Engineer: The target is a ChrR-like cupin domain-containing protein: MIPAPVSLFVNAGDVAWTERRPGVSLKVLWEDPDGRHKAMLMRYAPGATIPRHRHLGDEQIFVLEGSVADDTGVCTAGNYARRPPGCLHSVVSETGALVFAVTSGPTEVL

The starting design is an 81-residue minibinder: GLRRALREIAERFIRELAREHGRVDGDRFYDFVHERVDRMLDEALRAAGVRSRDVSREELKRELYDELERAFARDRRRRAR

Predicted starting complex, target first:
């Protein structure tokens, strides 16, 4: 018997921040059993960067506070950005940021 | 010196990661680093004979991440051949 799927409710305040690298922290709100798909909050300190990387899956972000930028543009609060599979960039948040992100694959560090 | 110690520790970590887990994606790389970074910093300070009060731990941590990321990228390029 396969149990019926139900909603997942997560209070983000109950999830701890885990540092990914200096100035960049994550809260994983949901992750499928294979770890392939994730929904998370990301927090950037002012001036924080993520070095050059390639997305192996899709990443969709919505900026809740501040902004994030790469060499092709800036995504500010209230706005959306998508990194399709194969997207290669580095990211900076001069102001700092709080971002909601959904991913369907990992990154490759270059 | 301290930079040399960080580089040696980072290179060793990457060799051990590859030996134990094979090809590791960037997300898992950062998970493994998160688990070990404080130990690696303490080891580097011991190896270089530097007291923790004599350095900015925050700056040393940024330097360690730089060394780890460079070593990881070099390993990924070697394995891609």
């Amino acid at each position: 018997m396969i149990p019926a799927p139900v909603s997942l409710f997560v209070n983000a305040g109950d999830v701890a921040w885990t540092e990914r690298r200096p100035g960049v922290s994550l809260k994983v709100l949901w992750e499928d059993p294979d770890g392939r798909h994730k929904a998370m909050l990301m927090r950037y300190a002012p001036g924080a960067t993520i070095p050059r990387h390639r997305h192996l899956g899709d990443e969709q972000i919505f900026v809740l506070e501040g902004s994030v930028a790469d060499d092709t543009g800036v995504c500010t609060a209230g706005n959306y950005a998508r990194r399709p599979p194969g997207c290669l960039h580095s990211v900076v948040s001069e102001t700092g940021a709080l971002v909601f992100a959904v991913t369907s694959g990992p990154t490759e560090v270059l | 010196g301290l930079r040399r110690a960080l580089r040696e520790i980072a290179e060793r970590f990457i060799r051990e990661l590859a030996r134990e887990h094979g090809r590791v994606d960037g997300d898992r790389f950062y998970d493994f680093v998160h688990e070990r970074v404080d130990r690696m910093l303490d080891e580097a300070l011991r190896a270089a004979g530097v007291r923790s009060r004599d350095v900015s731990r925050e700056e040393l941590k940024r330097e360690l991440y730089d060394e780890l990321e460079r070593a990881f990228a070099r390993d990924r390029r070697r394995r891609a051949r």

How does it sit?

Analyst: Mainly on its second and third helices. In helix 2, G26 forms a backbone hydrogen bond with target T107, D27 pairs with target R20 and K38, and Y30 and H34 lie along the target's T18–R21 strand. Helix 3 runs from target E19, R21 and P22 to E108, V109 and L110. Every structure here, like every gain, loss or tie, is computed rather than measured.

Engineer: The first mutant combines G26K, at that backbone bond, with R62M, where arginine rests on target P22. How would you describe the impact on binding?

Analyst: Strongly negative, the predictions say. No reliable pose emerges. Lysine may crowd the close backbone approach, but the two mutations can't be separated.

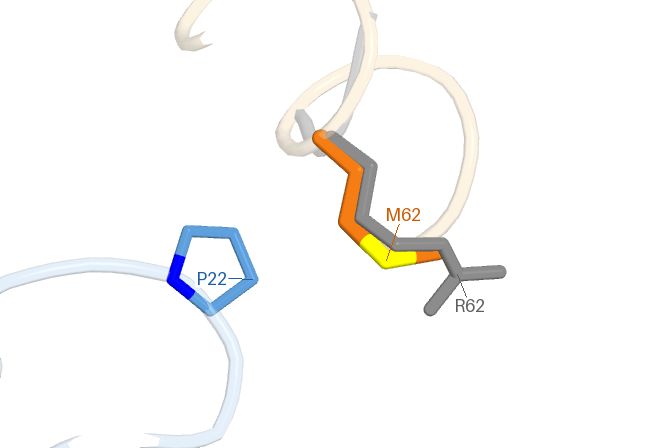
R62M overlaid near target P22, with the old side chain gray, the new one orange and target residues blue. Dashes in these pictures mark polar contacts in a single prediction; the text follows the consensus of the predictions, so the two can differ.

Engineer: E69 in helix 3 forms a salt bridge with target R21. Does E69K undermine what the starting design does well?

Analyst: Yes, it is predicted to undermine it badly. The binder has no convincing placement, probably because a positive side chain now faces the arginine that glutamate attracted.

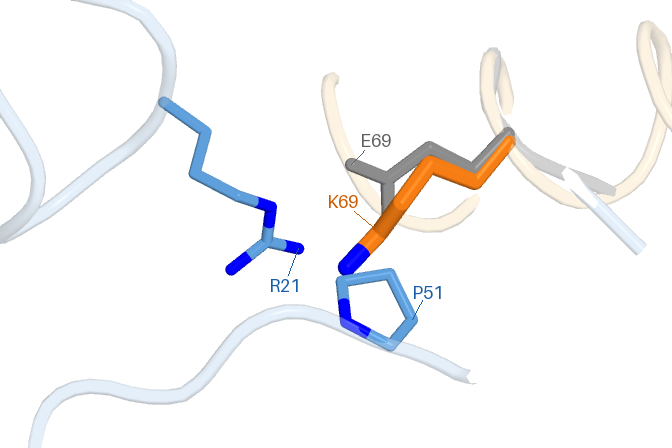
E69K overlaid near target R21 and P51.

Engineer: Any binding penalty from F72I, where helix 3 leans on target V109?

Analyst: None; it's a predicted bonus. Isoleucine keeps that contact, and its smaller, branched shape may fit the valine better than a flat ring does. F72I is carried forward.

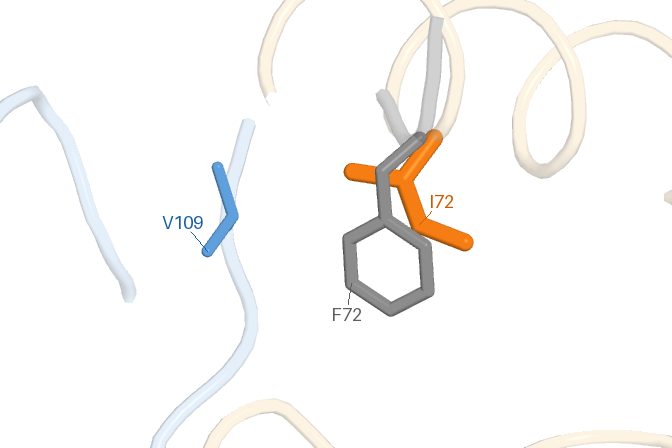
F72I beside target V109.

Engineer: D27 bridges to target R20 and K38 and touches P106, while E69 pairs with target R21 and now touches V109. What is the impact of D27E with E69P?

Analyst: Very negative, by prediction, with no dependable pose. Proline removes a charge and probably distorts helix 3, while the longer glutamate may misalign its salt bridges. Either could be responsible.

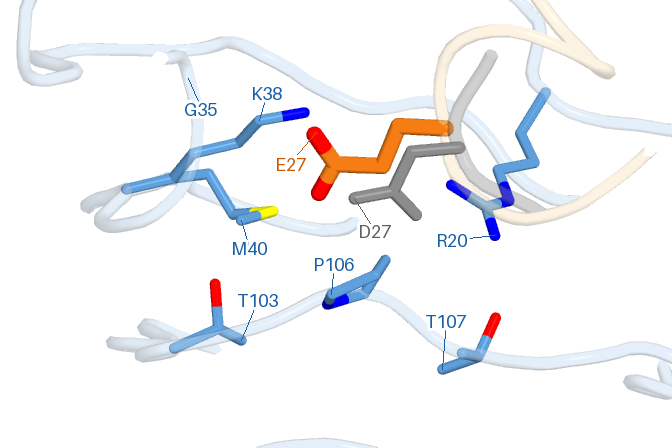
D27E overlaid near target R20, K38 and P106.

Engineer: H34 touches target T18 and hydrogen-bonds to the backbone of target E19. Does H34Q undermine the best design so far?

Analyst: No, it is predicted to keep pace. Glutamine only grazes those two residues, which suggests that histidine's contacts are dispensable. With no gain, H34 stays.

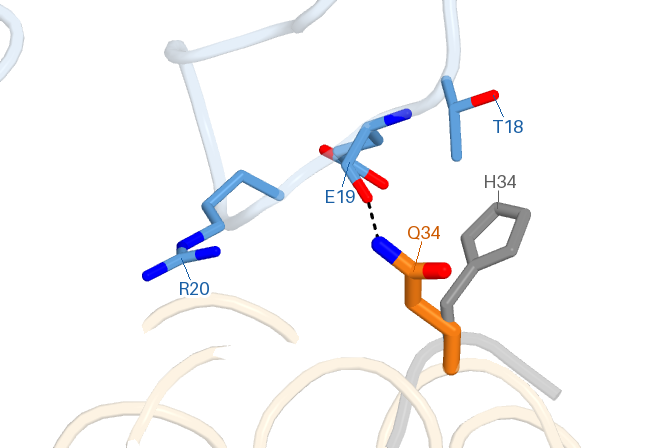
H34Q beside target T18, E19 and R20.

Engineer: A73 in helix 3 sits against target L110. Any penalty from A73M?

Analyst: Yes, a large predicted penalty. Methionine meets target R52 instead. Binder Y30 gains contact with target R21, but packing against target T18 and E108 is lost. The longer side chain may not fit where alanine did, forcing the interface to adjust.

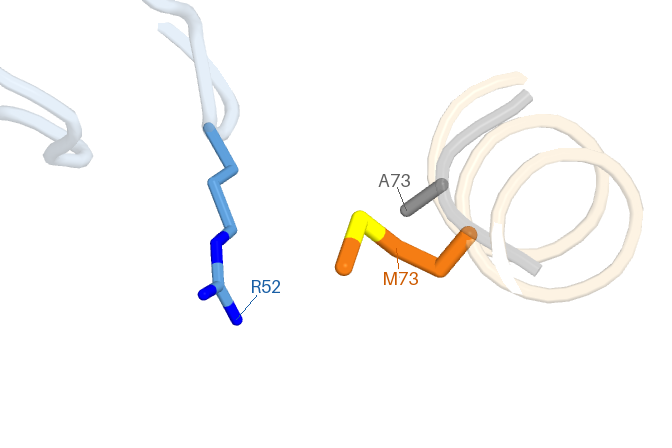
A73M near target R52, with the old binder overlaid.

Engineer: How would you rate H34E, replacing the histidine beside target T18 and E19?

Analyst: Sharply negative in the predictions, which find no trustworthy pose. Similarly sized glutamine is tolerated, so the likely cause is a negative charge next to target E19.

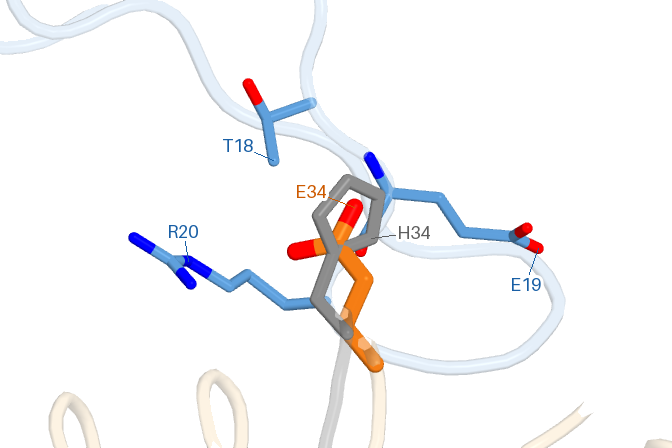
H34E with target T18, E19 and R20.

Engineer: Does R62N with E69K, changing contacts with target P22, R21 and V109, undermine the best design so far?

Analyst: Yes, predicted binding suffers greatly, and the binder's position is uncertain. E69K does similar harm alone, so charge reversal could suffice. This says little about asparagine.

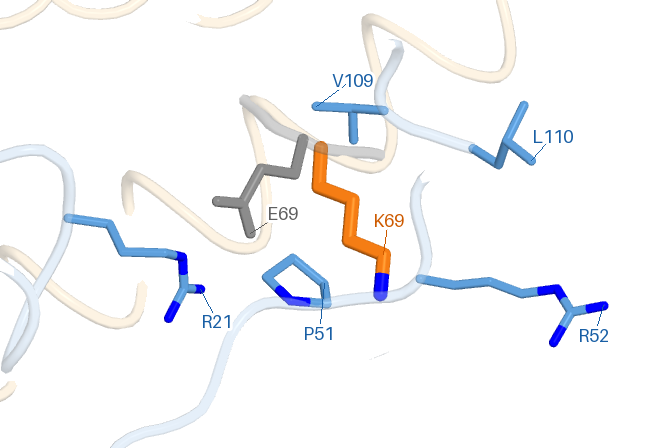
E69K overlaid near target R21, P51 and V109.

Engineer: G26 offers only its backbone bond to target T107. Any penalty from G26A?

Analyst: None; a bonus is expected. Alanine keeps the bond and also nestles against T107. Binder H34 shifts from target T18 toward R20, Y30 gains target R21, and D27 loses target P106. The methyl group plausibly fills a small gap and steadies helix 2. G26A joins F72I.

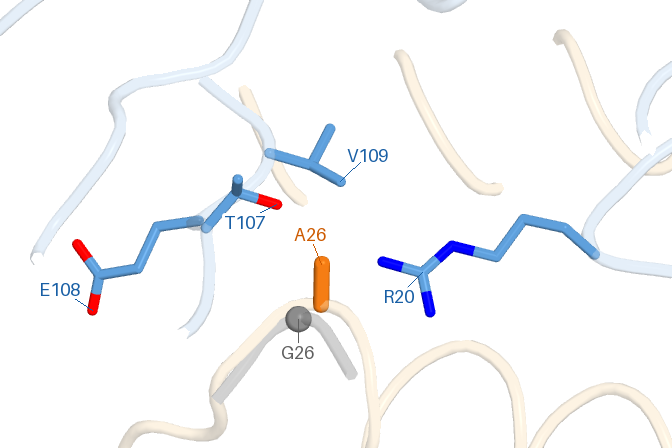
G26A among target R20, T107, E108 and V109.

Engineer: Loop residue D25 touches target P106, and E69 now contacts target R21 and P51. What impact do D25A and E69W have together?

Analyst: A heavily negative one is predicted, without a credible pose. Trading a salt bridge for a bulky ring is a plausible cause, though D25A may contribute.

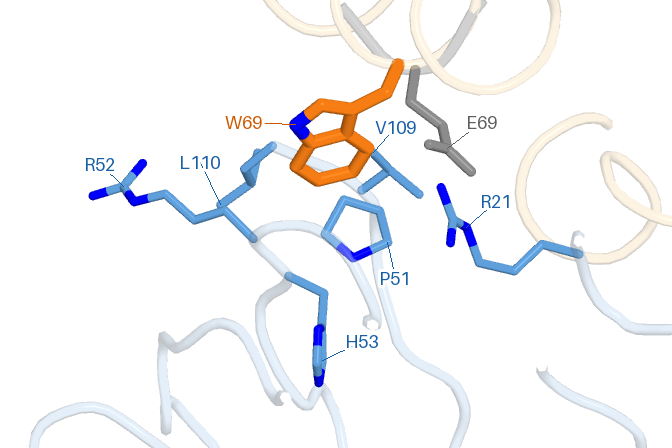
E69W overlaid near target R21, P51 and R52.

Engineer: R62 rests on target P22, while R76 bonds to the backbone of target V109 and touches L110. Does R62L with R76F undermine that arrangement?

Analyst: Yes, severely, as modelled. Leucine still reaches P22, but phenylalanine finds no lasting partner. The binder's loop gains contacts with target E108 through L110, yet binder D66 and E69 both lose salt bridges to target R21. Those losses may matter most, though neither mutation is isolated.

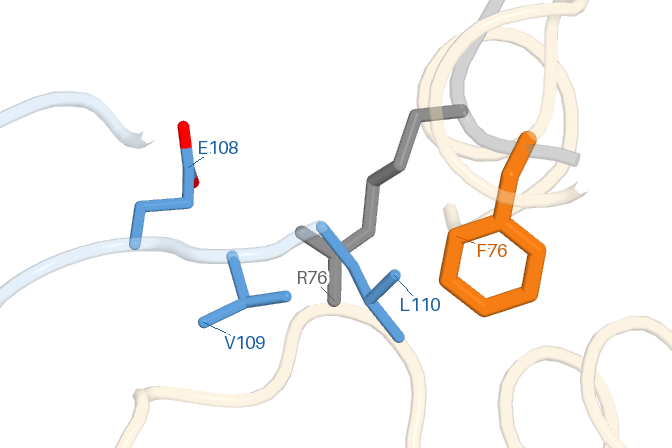
R76F with target E108, V109 and L110.

Engineer: H34 now bonds to the backbone of target E19 and R20, and Y65 lies over target R21 and P22. Any penalty from H34R with Y65F?

Analyst: None; the pair is a computed bonus. Arginine gives up those bonds and rests on target T18. Phenylalanine keeps tyrosine's contacts, suggesting that the hydroxyl is unnecessary. Positive charge may suit the neighborhood of target E19, but the credit can't be divided. Both are kept.

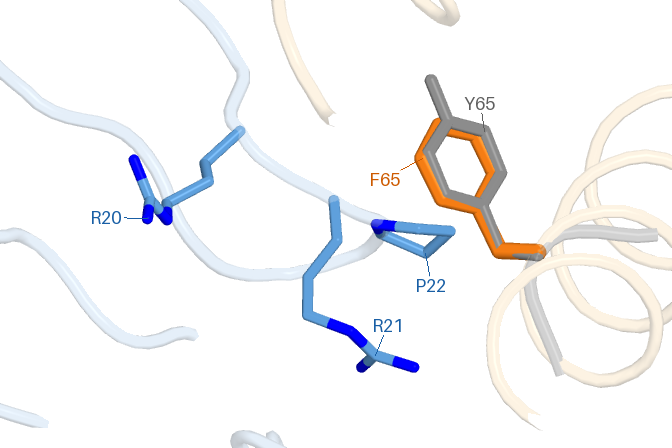
Y65F beside target R20, R21 and P22.

Engineer: How would you describe the impact of A73W, at the contact with target L110?

Analyst: Strongly negative, by prediction. Tryptophan merely brushes target R52, binder L17 and V24 take up L110, and both salt bridges to target R21 disappear. As with methionine, bulk here seems to unseat helix 3.

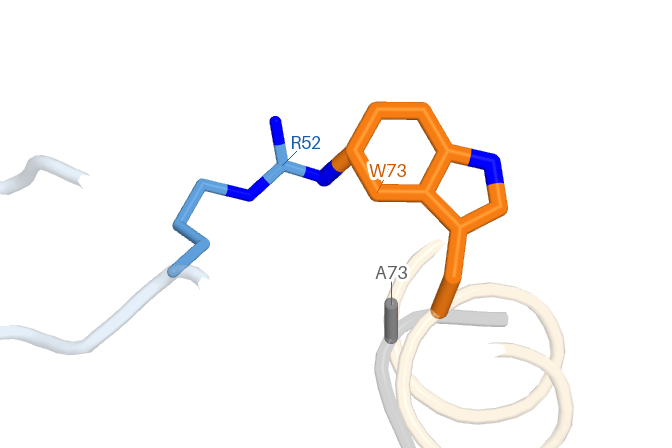
A73W near target R52, with the old binder overlaid.

Engineer: Does A26E undermine what alanine achieves by bonding to and touching target T107?

Analyst: Yes, the expected loss is large. Glutamate keeps the backbone bond and adds a hydrogen bond to T107, a salt bridge to target R20 and contact with target V109. Meanwhile, binder Y30 loses V109 and R76 loses target L110. The contacts don't readily explain such a drop; confining a charge beside binder D27 may be costly.

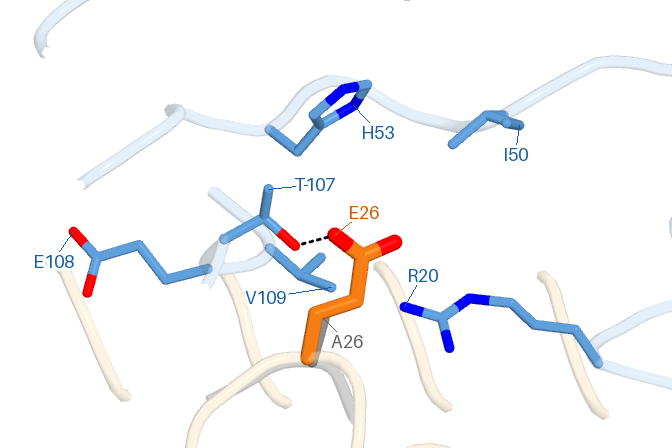
A26E among target R20, T107 and V109.

Engineer: K61 pairs with target E19, and R76 contacts target E108, V109 and L110. Any penalty from K61R with R76E?

Analyst: Yes, a heavy one is predicted. Arginine preserves the E19 bridge, but glutamate leaves its site and only skims target R52. Binder D66 also loses target R21. Repulsion from target E108 is a reasonable guess, although K61R can't be cleared.

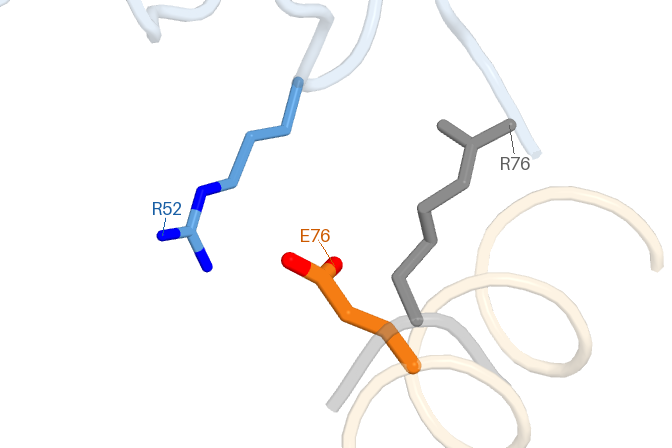
R76E near target R52, with the old binder overlaid.

Engineer: What is the impact of R62Y alone, at the contact with target P22?

Analyst: Deeply negative in the predictions, with no well-defined pose. A rigid ring may fit that target loop less easily than a flexible chain, but the contacts don't settle it.

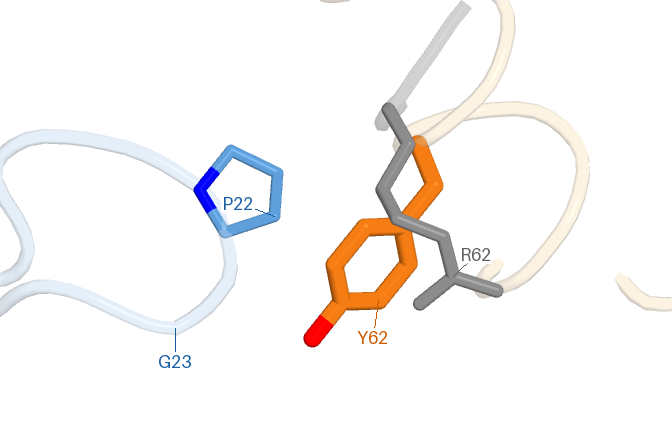
R62Y with target P22 and G23.

Engineer: R76 touches target E108 and L110 and bonds to the backbone of V109. Does R76N undermine the best design so far?

Analyst: No, it is predicted to build on it. Asparagine retains just the hydrogen bond. Target V109 gains contact with binder A73 while losing F29 and Y30. A short polar side chain may make that bond with less loss of flexibility. R76N is carried forward.

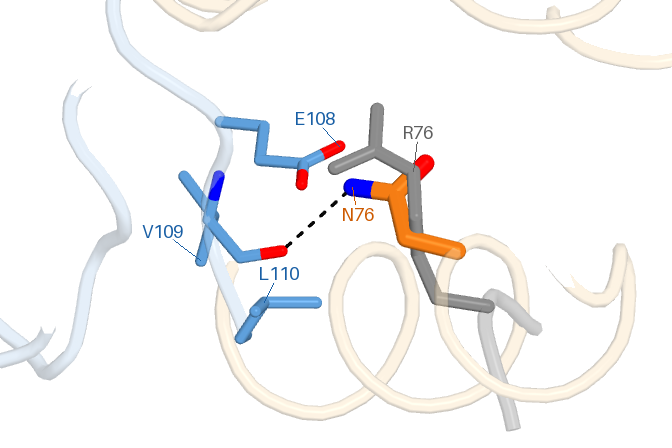
R76N beside target E108, V109 and L110.

Engineer: Y30 in helix 2 lies against target R20 and R21. Any penalty from Y30D?

Analyst: Yes, a steep computed penalty. The binder shifts, leaving aspartate against target T18 and the like-charged E19. The backbone bond to target T107 and the salt bridge to target E108 are lost. The ring probably gives the arginines a broad surface that a small acid can't replace.

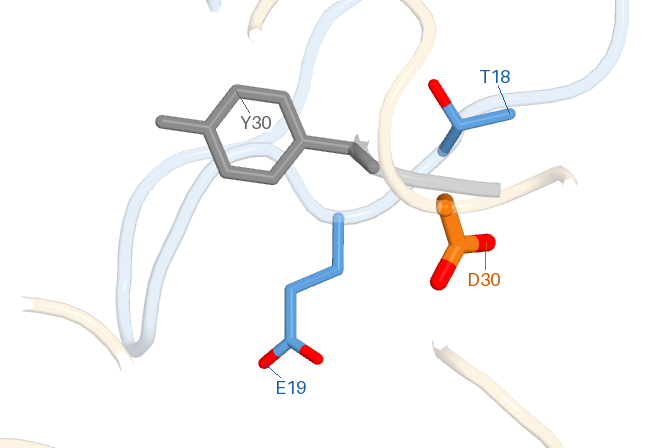
Y30D near target T18 and E19, with the old binder overlaid.

Engineer: E69 pairs with target R21 and touches P51. How would you describe the impact of E69D?

Analyst: Negative, the predictions suggest. Aspartate keeps both contacts, but binder R23 loses its salt bridge to target E108, R34 loses target T18, and A73 loses target V109, despite some new contacts around the binder's loop. The shorter reach may pull the binder slightly out of place, so E69 stays.

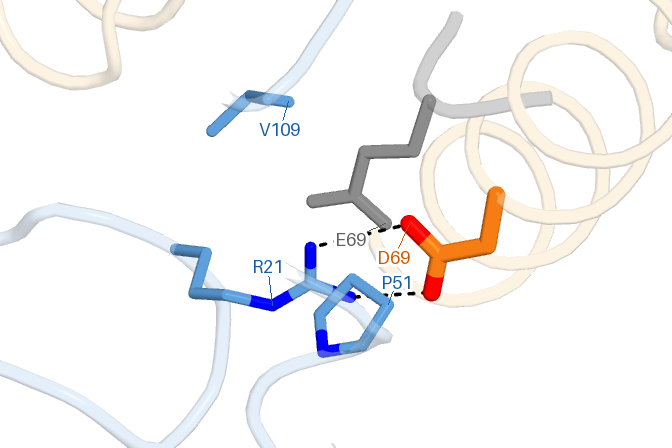
E69D with target R21, P51 and V109.

Engineer: Which design comes out best overall?

Analyst: The one carrying G26A, H34R, Y65F, F72I and R76N. It is predicted to bind far better than the start, with a confidently modelled interface. Its sequence is: GLRRALREIAERFIRELAREHGRVDADRFYDFVRERVDRMLDEALRAAGVRSRDVSREELKRELFDELERAIARDNRRRAR

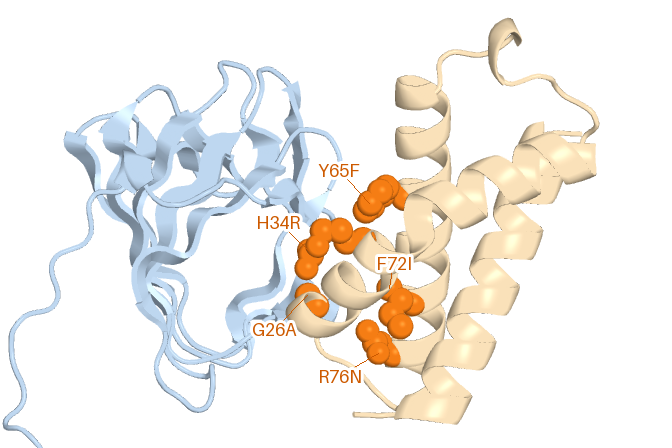
The final complex, with the target pale blue, the binder pale orange and side chains that differ from the start as orange spheres.

Engineer: What does this target want from a binder?

Analyst: The predictions favor acids facing its basic residues: binder D27 against target R20 and K38, and binder D66 and E69 against target R21, with glutamate preferred at 69. Binder R23 and K61 supply the opposite charge for target E108 and E19. Aromatic rings at binder positions 30 and 65 cover target R20 through P22, with R62 alongside. Arginine at 34 is favored together with phenylalanine at 65.

Along target T107 through L110, they favor compact binder residues: alanine at 26 and 73, isoleucine at 72, and asparagine at 76 to bond with the backbone. They argue against acids at 26, 30 and 34, lysine at 69, tyrosine at 62 and bulk at 73, even when a mutation adds contacts.